# Fitting a Minibinder to a Cytophaga Nudix Hydrolase

The target is a mutator protein from Cytophaga, a Nudix hydrolase of the MutT family.

Target sequence: MVKLFEMKRKSKILFVQKITSQEYRVLLGRRVSNNESFWWIPGGSVEPGETDFEAGIRELDEELFLTAAYSSAIHAYELKNEVPPFIEYESAQAKNIIFMISMIQANDIPLPAIKDEFEELAWFNIDALPANMSKEFAYIQHQLGASVREL

Starting binder, a 93-residue minibinder: MPDSLARFLLQGASGREREVTFMAFFAAMKVLRESRQYDRMREAGAPEEEIEKVRRRIDEAEEKGGPRALEIVRFIREEKERTGKPVTSELLN

Computed backbone of the complex, before any changes:
Amino acid sequence: MVKLFEMKRKSKILFVQKITSQEYRVLLGRRVSNNESFWWIPGGSVEPGETDFEAGIRELDEELFLTAAYSSAIHAYELKNEVPPFIEYESAQAKNIIFMISMIQANDIPLPAIKDEFEELAWFNIDALPANMSKEFAYIQHQLGASVREL
Amino acid sequence: MPDSLARFLLQGASGREREVTFMAFFAAMKVLRESRQYDRMREAGAPEEEIEKVRRRIDEAEEKGGPRALEIVRFIREEKERTGKPVTSELLN
Repeated sequence: MVKLFEMKRKSKILFVQKITSQEYRVLLGRRVSNNESFWWIPGGSVEPGETDFEAGIRELDEELFLTAAYSSAIHAYELKNEVPPFIEYESAQAKNIIFMISMIQANDIPLPAIKDEFEELAWFNIDALPANMSKEFAYIQHQLGASVREL
Repeated sequence: MPDSLARFLLQGASGREREVTFMAFFAAMKVLRESRQYDRMREAGAPEEEIEKVRRRIDEAEEKGGPRALEIVRFIREEKERTGKPVTSELLN
């Protein structure tokens, strides 16, 4: 039975470091699925009753041991009841939203430890993303860099 | 200079005490977030099984955050009620 008028929603949190006026880095996680390895943005499905941002935060907390630098950046928005800047796209099976959070509070930001989902985390220069990005990257490959630089 | 939340979180804190306080603060934020979801789901008549999952996440956050997290939850709720505005802090920017 297909629900033609109801589409799943997914929410993701992209942490961004501005290194210089011309150099930005983003936090990605590497997953292995069906014997394939790919890098993507932490996140997952929105649950009933959640806002998109709440879902992104919940998924992030389920997957990573966030340190103060990451959590403080998120909670500033949460306390104000505001959402960060974001990118939207529609994949074949879900409407997706990616919230972009700038890490302006610390310059040397250690990687979070992993709770679940990922095999490793890494910061990548936005102009030198890994070759094995998720297939979902195709939906936003022309937007991501520009959107990150506008932060 | 320090706002009320920053004063509440960091009064007398050292570097290590600040880390523990921020850990309790992050647990408090999870309690607040999941409590809002719990209330919304009950008002909407969501299935009890799904509501129970949220309640368990609240319980886990309260346990991890301990008494300090509950103090922070109370402070944020009371401050929002007193001012009628969302709580903000320079400390988090």

Every structure and every outcome below is computed: models generated the complexes, and their interfaces were scored to predict the effect on binding, with nothing measured in a laboratory.

## Q37→W / R57→Y

What happens when two polar binder residues, Q37 on helix 1 and R57 on helix 2, both become aromatic? This candidate is predicted to bind far worse, so the starting design remains the working design. Q37 had hydrogen-bonded to the backbone of the target's P48 and rested against G49 and E50. R57 had formed a salt bridge with E47, with the target's R58, another positive charge, nearby. Neither new side chain gets a reliable modelled placement. Tryptophan's bulk may suit the Q37 site poorly, but the pair was tested together and the blame can't be divided.

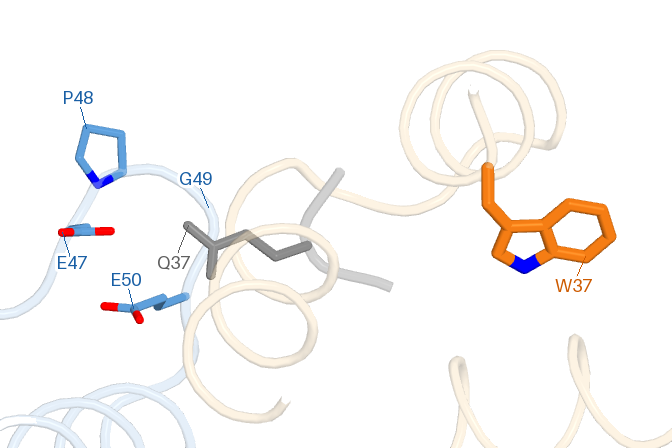
Q37→W on the binder, laid onto the earlier design's pose, with the old side chain in gray, the new one in orange and target residues E47, P48, G49 and E50 in blue. In every panel, a dashed line is a polar contact in that particular model; the description keeps to bonds found in a majority of the models.

## R36→K / L92→K

Can lysine serve at two quite different places, R36 on helix 1 and L92 in a loop near the binder's C-terminus? Predicted affinity falls sharply, and the working design is unchanged. R36 had paired with two target acids, E54 and E78, while L92 had nestled against S72, A76 and L79. The model offers no dependable position for either lysine. R36→K keeps the positive charge, whereas L92→K brings a charge to a partly greasy patch. That second change may be the costlier one, though nothing here isolates it.

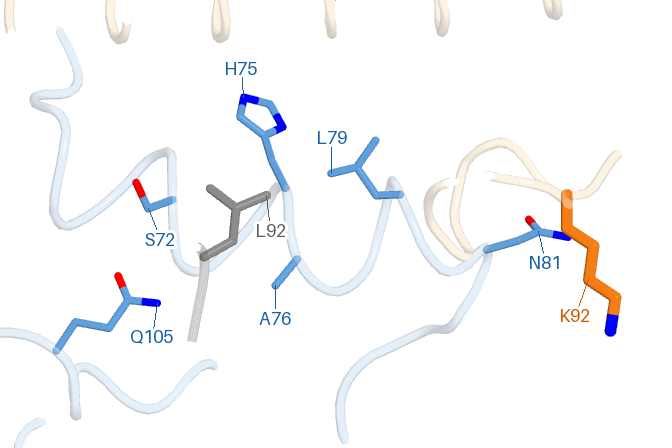
L92→K on the binder, laid onto the earlier design's pose, near target residues S72, H75, A76, L79, N81 and Q105.

## M1→H

Does the binder's first residue matter if it sits in a loop away from the target? With M1→H, the candidate is predicted to stabilize the complex by a large margin, and it becomes the working design. Neither M1 nor H1 has a lasting contact with the target. The differences appear on helix 1: Q37 gains a hydrogen bond to E47, R40 now lies against G49, and M41 against P48. These contacts accompany the gain, but they don't show how a change at residue 1 would produce it.

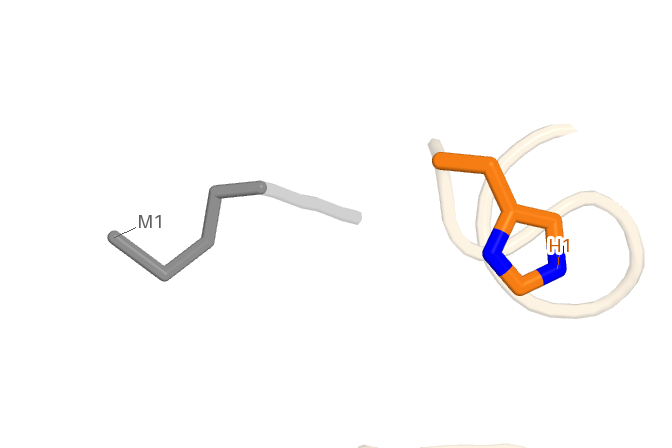
M1→H on the binder, with the old binder laid onto the new pose and no target residue close enough to be drawn.

## M29→V

How much side chain does the middle of helix 1 need? Shortening M29 to valine is predicted to destabilize the complex severely, so M29 stays. The methionine had covered H75, E78 and L79 on the target. Valine has no trustworthy modelled pose there. It is nonpolar too, but shorter, so the likely problem is lost reach.

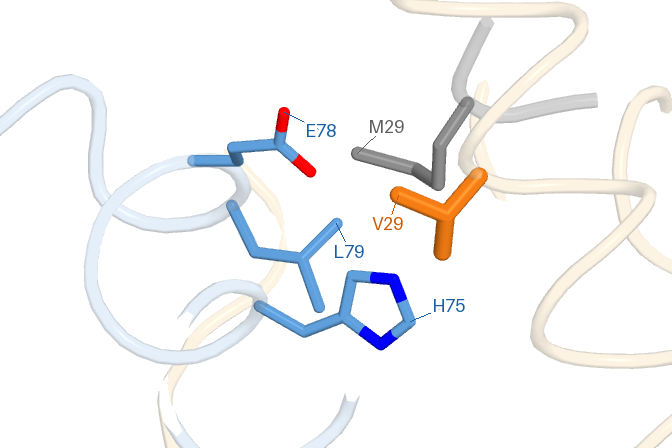
M29→V on the binder, facing target residues H75, E78 and L79.

## T21→N

Is a polar-for-polar swap harmless on strand 2, where T21 has no lasting contact with the target? Not by this prediction: the candidate scores far below the working design, which is kept. N21 makes no lasting contact either, and no other contact change is seen. The interface therefore offers no explanation.

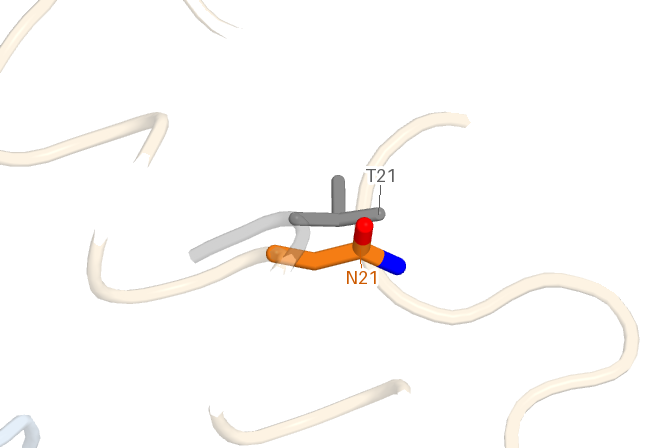
T21→N on the binder, with no target residue close enough to be drawn.

## D3→E / F8→Y

What if two residues near the N-terminus, D3 in a loop and F8 on strand 1, are swapped for close chemical relatives? The candidate is predicted to bind far worse, and neither replacement is carried forward. None of the four side chains involved holds a steady contact with the target in this comparison. The losses lie elsewhere: Q37 gives up its hydrogen bond to E47, M41 leaves P48, and L92 leaves H75. The shared result doesn't reveal which replacement matters more.

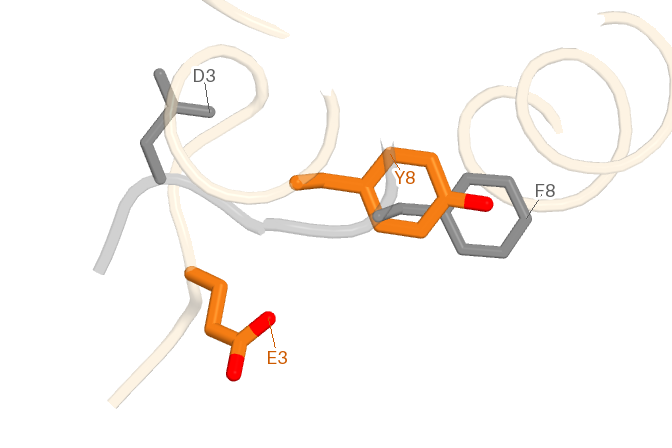
D3→E and F8→Y on the binder, with no target residue close enough to be drawn.

## F26→V / M29→T

Could two smaller residues do the work of F26 and M29, neighbors along helix 1? Predicted affinity drops plainly, though less drastically than with M29→V alone, and the working design stands. F26 had covered A68, S71 and H75; V26 only grazes S71 and H75. T29 keeps H75 in reach and gains a hydrogen bond to it, but loses E78 and L79. The new polar contact probably doesn't repay the lost nonpolar coverage.

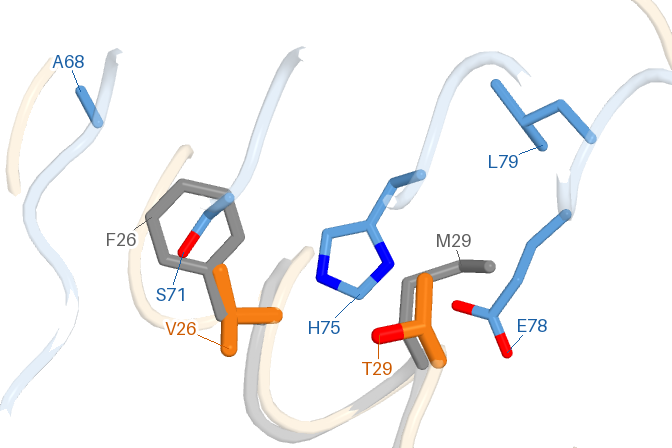
F26→V and M29→T on the binder, near target residues A68, S71, H75, E78 and L79.

## F26→M / M29→G

What if F26 becomes a flexible methionine while M29 loses its side chain altogether? This candidate scores far below the working design, which again holds its place. The contacts at stake are the same, A68, S71 and H75 for F26 and H75, E78 and L79 for M29, and the model can't settle either replacement. Glycine has no side chain with which to cover the target, a likely handicap, but the effect of F26→M can't be separated from it.

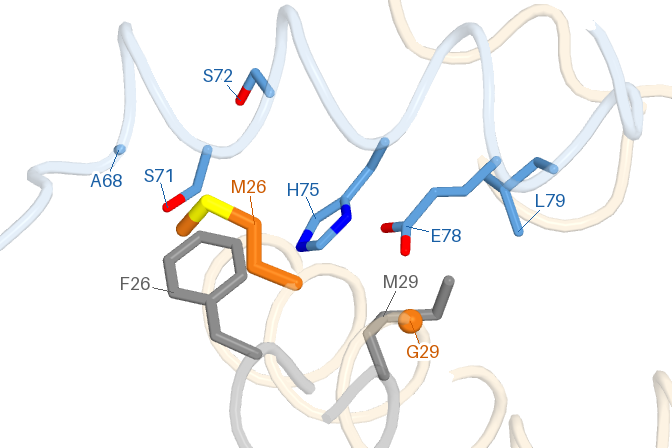
F26→M and M29→G on the binder, near target residues A68, S71, S72, H75, E78 and L79.

## L5→D / E34→L

What does trading a greasy residue for an acid in the N-terminal loop, and an acid for a greasy residue on helix 1, do? The candidate is predicted to bind far better and becomes the working design, carrying H1, D5 and L34. On paper the direct contacts shrink: L5 had touched L79 and E34 had come near R58, but D5 and L34 hold nothing steadily. Meanwhile D3 reaches T67 and A68 and hydrogen-bonds to the backbone of A68. F26 leaves H75, Q37 loses its bond to E47, and R40 moves off G49. This mixed ledger doesn't explain so large a gain, nor assign it to one replacement.

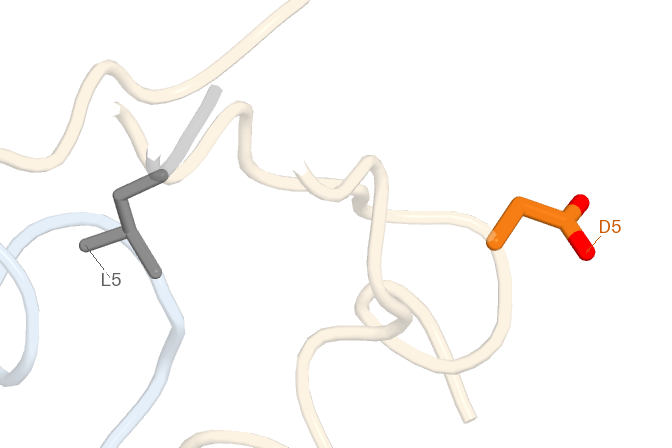
L5→D on the binder, with the old binder laid onto the new pose and no target residue close enough to be drawn.

## F25→Y / R57→H

Can F25 on helix 1 take on a hydroxyl while R57 on helix 2 gives way to histidine? The prediction is essentially level, so the working design is retained. Y25 still rests against H75, as F25 did. H57 loses the salt bridge to E47, but also removes a positive charge from beside R58. Those two effects may roughly cancel.

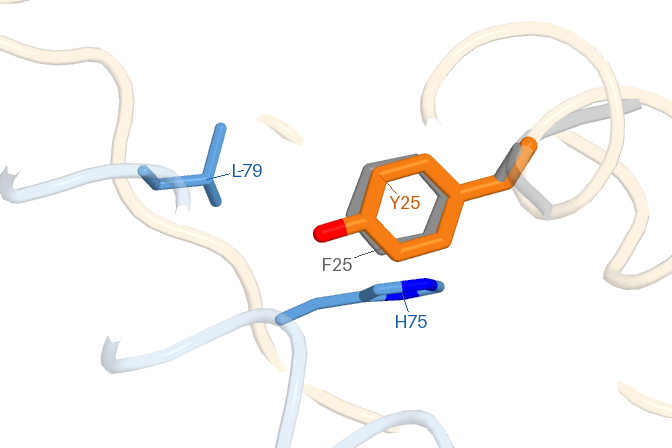
F25→Y on the binder, near target residues H75 and L79.

## F25→L

Does F25 need to be aromatic at all? Apparently not: F25→L scores about even with the working design, which doesn't change. L25 keeps the contact with H75, while Q37 regains a hydrogen bond to E47 and R40 settles against G49. A sizeable, mostly nonpolar side chain may be enough here.

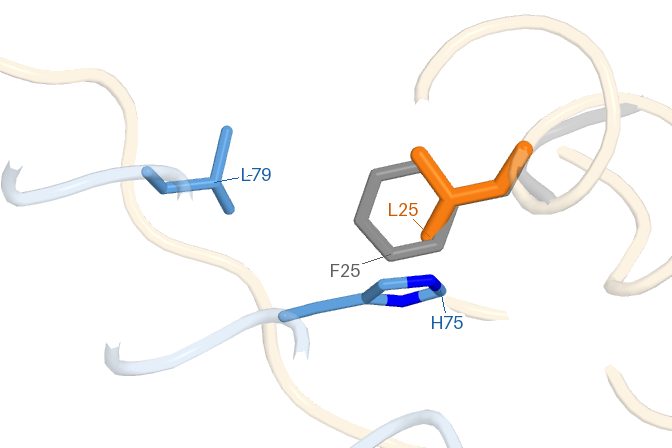
F25→L on the binder, near target residues H75 and L79.

## K53→R

Would arginine make better use of position 53 on helix 2, where lysine holds no steady contact? R53 does form a salt bridge with E47, and R40 gains a contact with G49, yet predicted affinity barely moves. The working design keeps K53. Since R57 already pairs with E47, a second positive partner may add little.

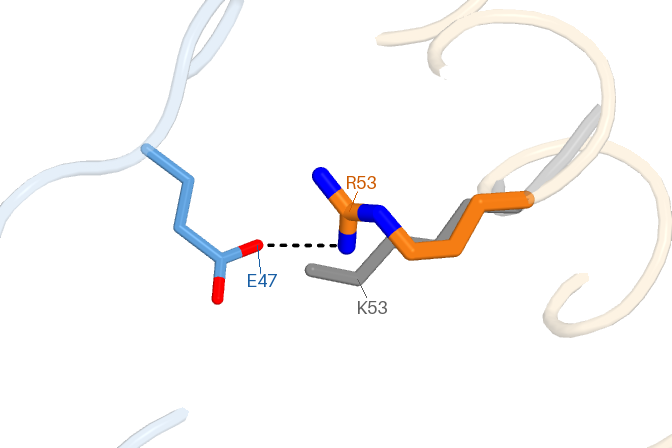
K53→R on the binder, near target residue E47.

## D3→A

Is D3's hydrogen bond to the backbone of A68 essential? Removing it with alanine leaves the predicted binding about the same, and D3 is kept. A3 still touches T67 but loses A68. In turn, H1 hydrogen-bonds to the backbone of L66, and R40 meets G49. These new contacts may compensate for the loss.

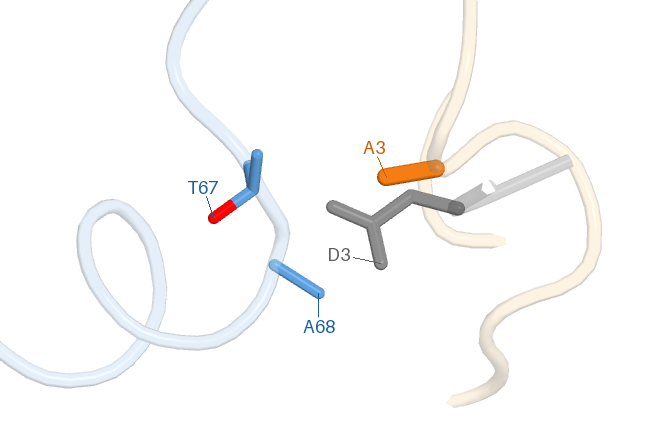
D3→A on the binder, near target residues T67 and A68.

## K53→L / L91→R

What if charge and grease trade places, with leucine at 53 on helix 2 and arginine at 91 on strand 3? The candidate comes out roughly equal, and the working design carries on. L53 touches nothing steadily, just like K53. L91 had rested on A68, whereas R91 only skims A68 and A69. F8 loses S72 while R40 gains G49, so modest losses and gains may balance.

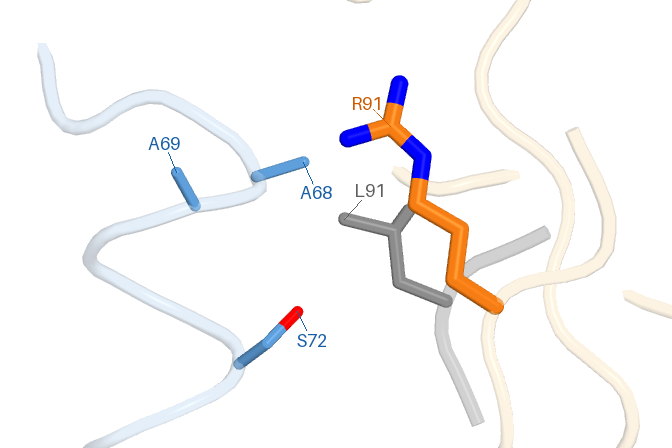
L91→R on the binder, near target residues A68, A69 and S72.

## R33→E

What does reversing the charge of R33, on helix 1, do? It is predicted to destabilize the complex badly, and R33 remains. The arginine had lain against E54 and I57 and formed a salt bridge with E78. Glutamate can't be placed with any confidence. Repulsion from the target's own acids, E54 and E78, is the likely reason.

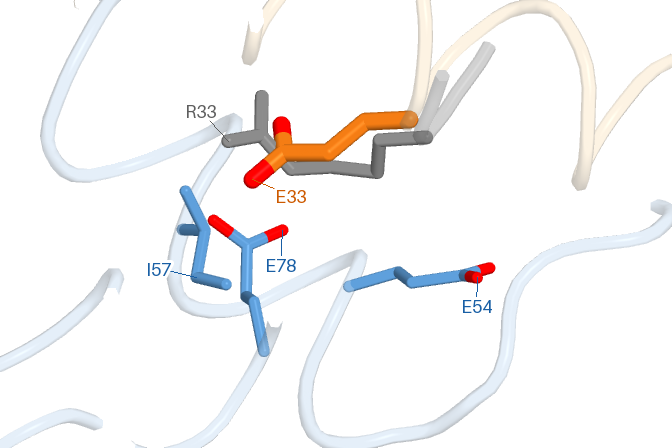
R33→E on the binder, laid onto the earlier design's pose, near target residues E54, I57 and E78.

## The final design

The best design overall is the working design with M1→H, L5→D and E34→L, predicted to bind far better than the starting binder.

Final binder sequence: HPDSDARFLLQGASGREREVTFMAFFAAMKVLRLSRQYDRMREAGAPEEEIEKVRRRIDEAEEKGGPRALEIVRFIREEKERTGKPVTSELLN

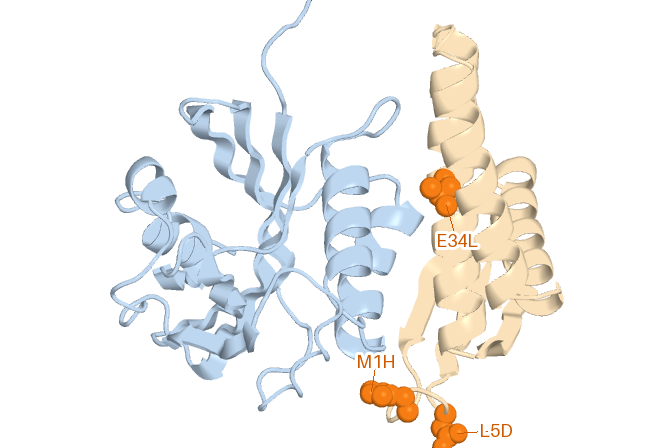
The whole final complex, with the target in pale blue, the binder in pale orange and the side chains that differ from the start as orange spheres.

## What this target wants from a binder

The predictions favor a helix 1 that matches the target's mix of acidic and nonpolar surface. R33 should stay positive to face E54 and E78; an acid there is strongly disfavored. K30, R36 and R40 also pair with target acids in the final model, though they were never tested alone.

M29 calls for a long, nonpolar side chain over H75, E78 and L79. Valine alone fares far worse, and threonine and glycine also fail in pairs. F26 seems to favor bulk, but its replacements were tried only alongside changes at M29. F25 is more forgiving: leucine holds level, as does tyrosine when paired with R57→H.

Q37 suits the loop at P48, G49 and E50, and tryptophan there is best avoided, with the caution that it was tested in a pair. Extra positive charge toward E47 brings no clear predicted gain. Lysine at L92 also looks risky, again on paired evidence.

Finally, contacts aren't the whole story. M1→H helps and T21→N hurts without either residue touching the target, so positions outside the interface deserve testing too.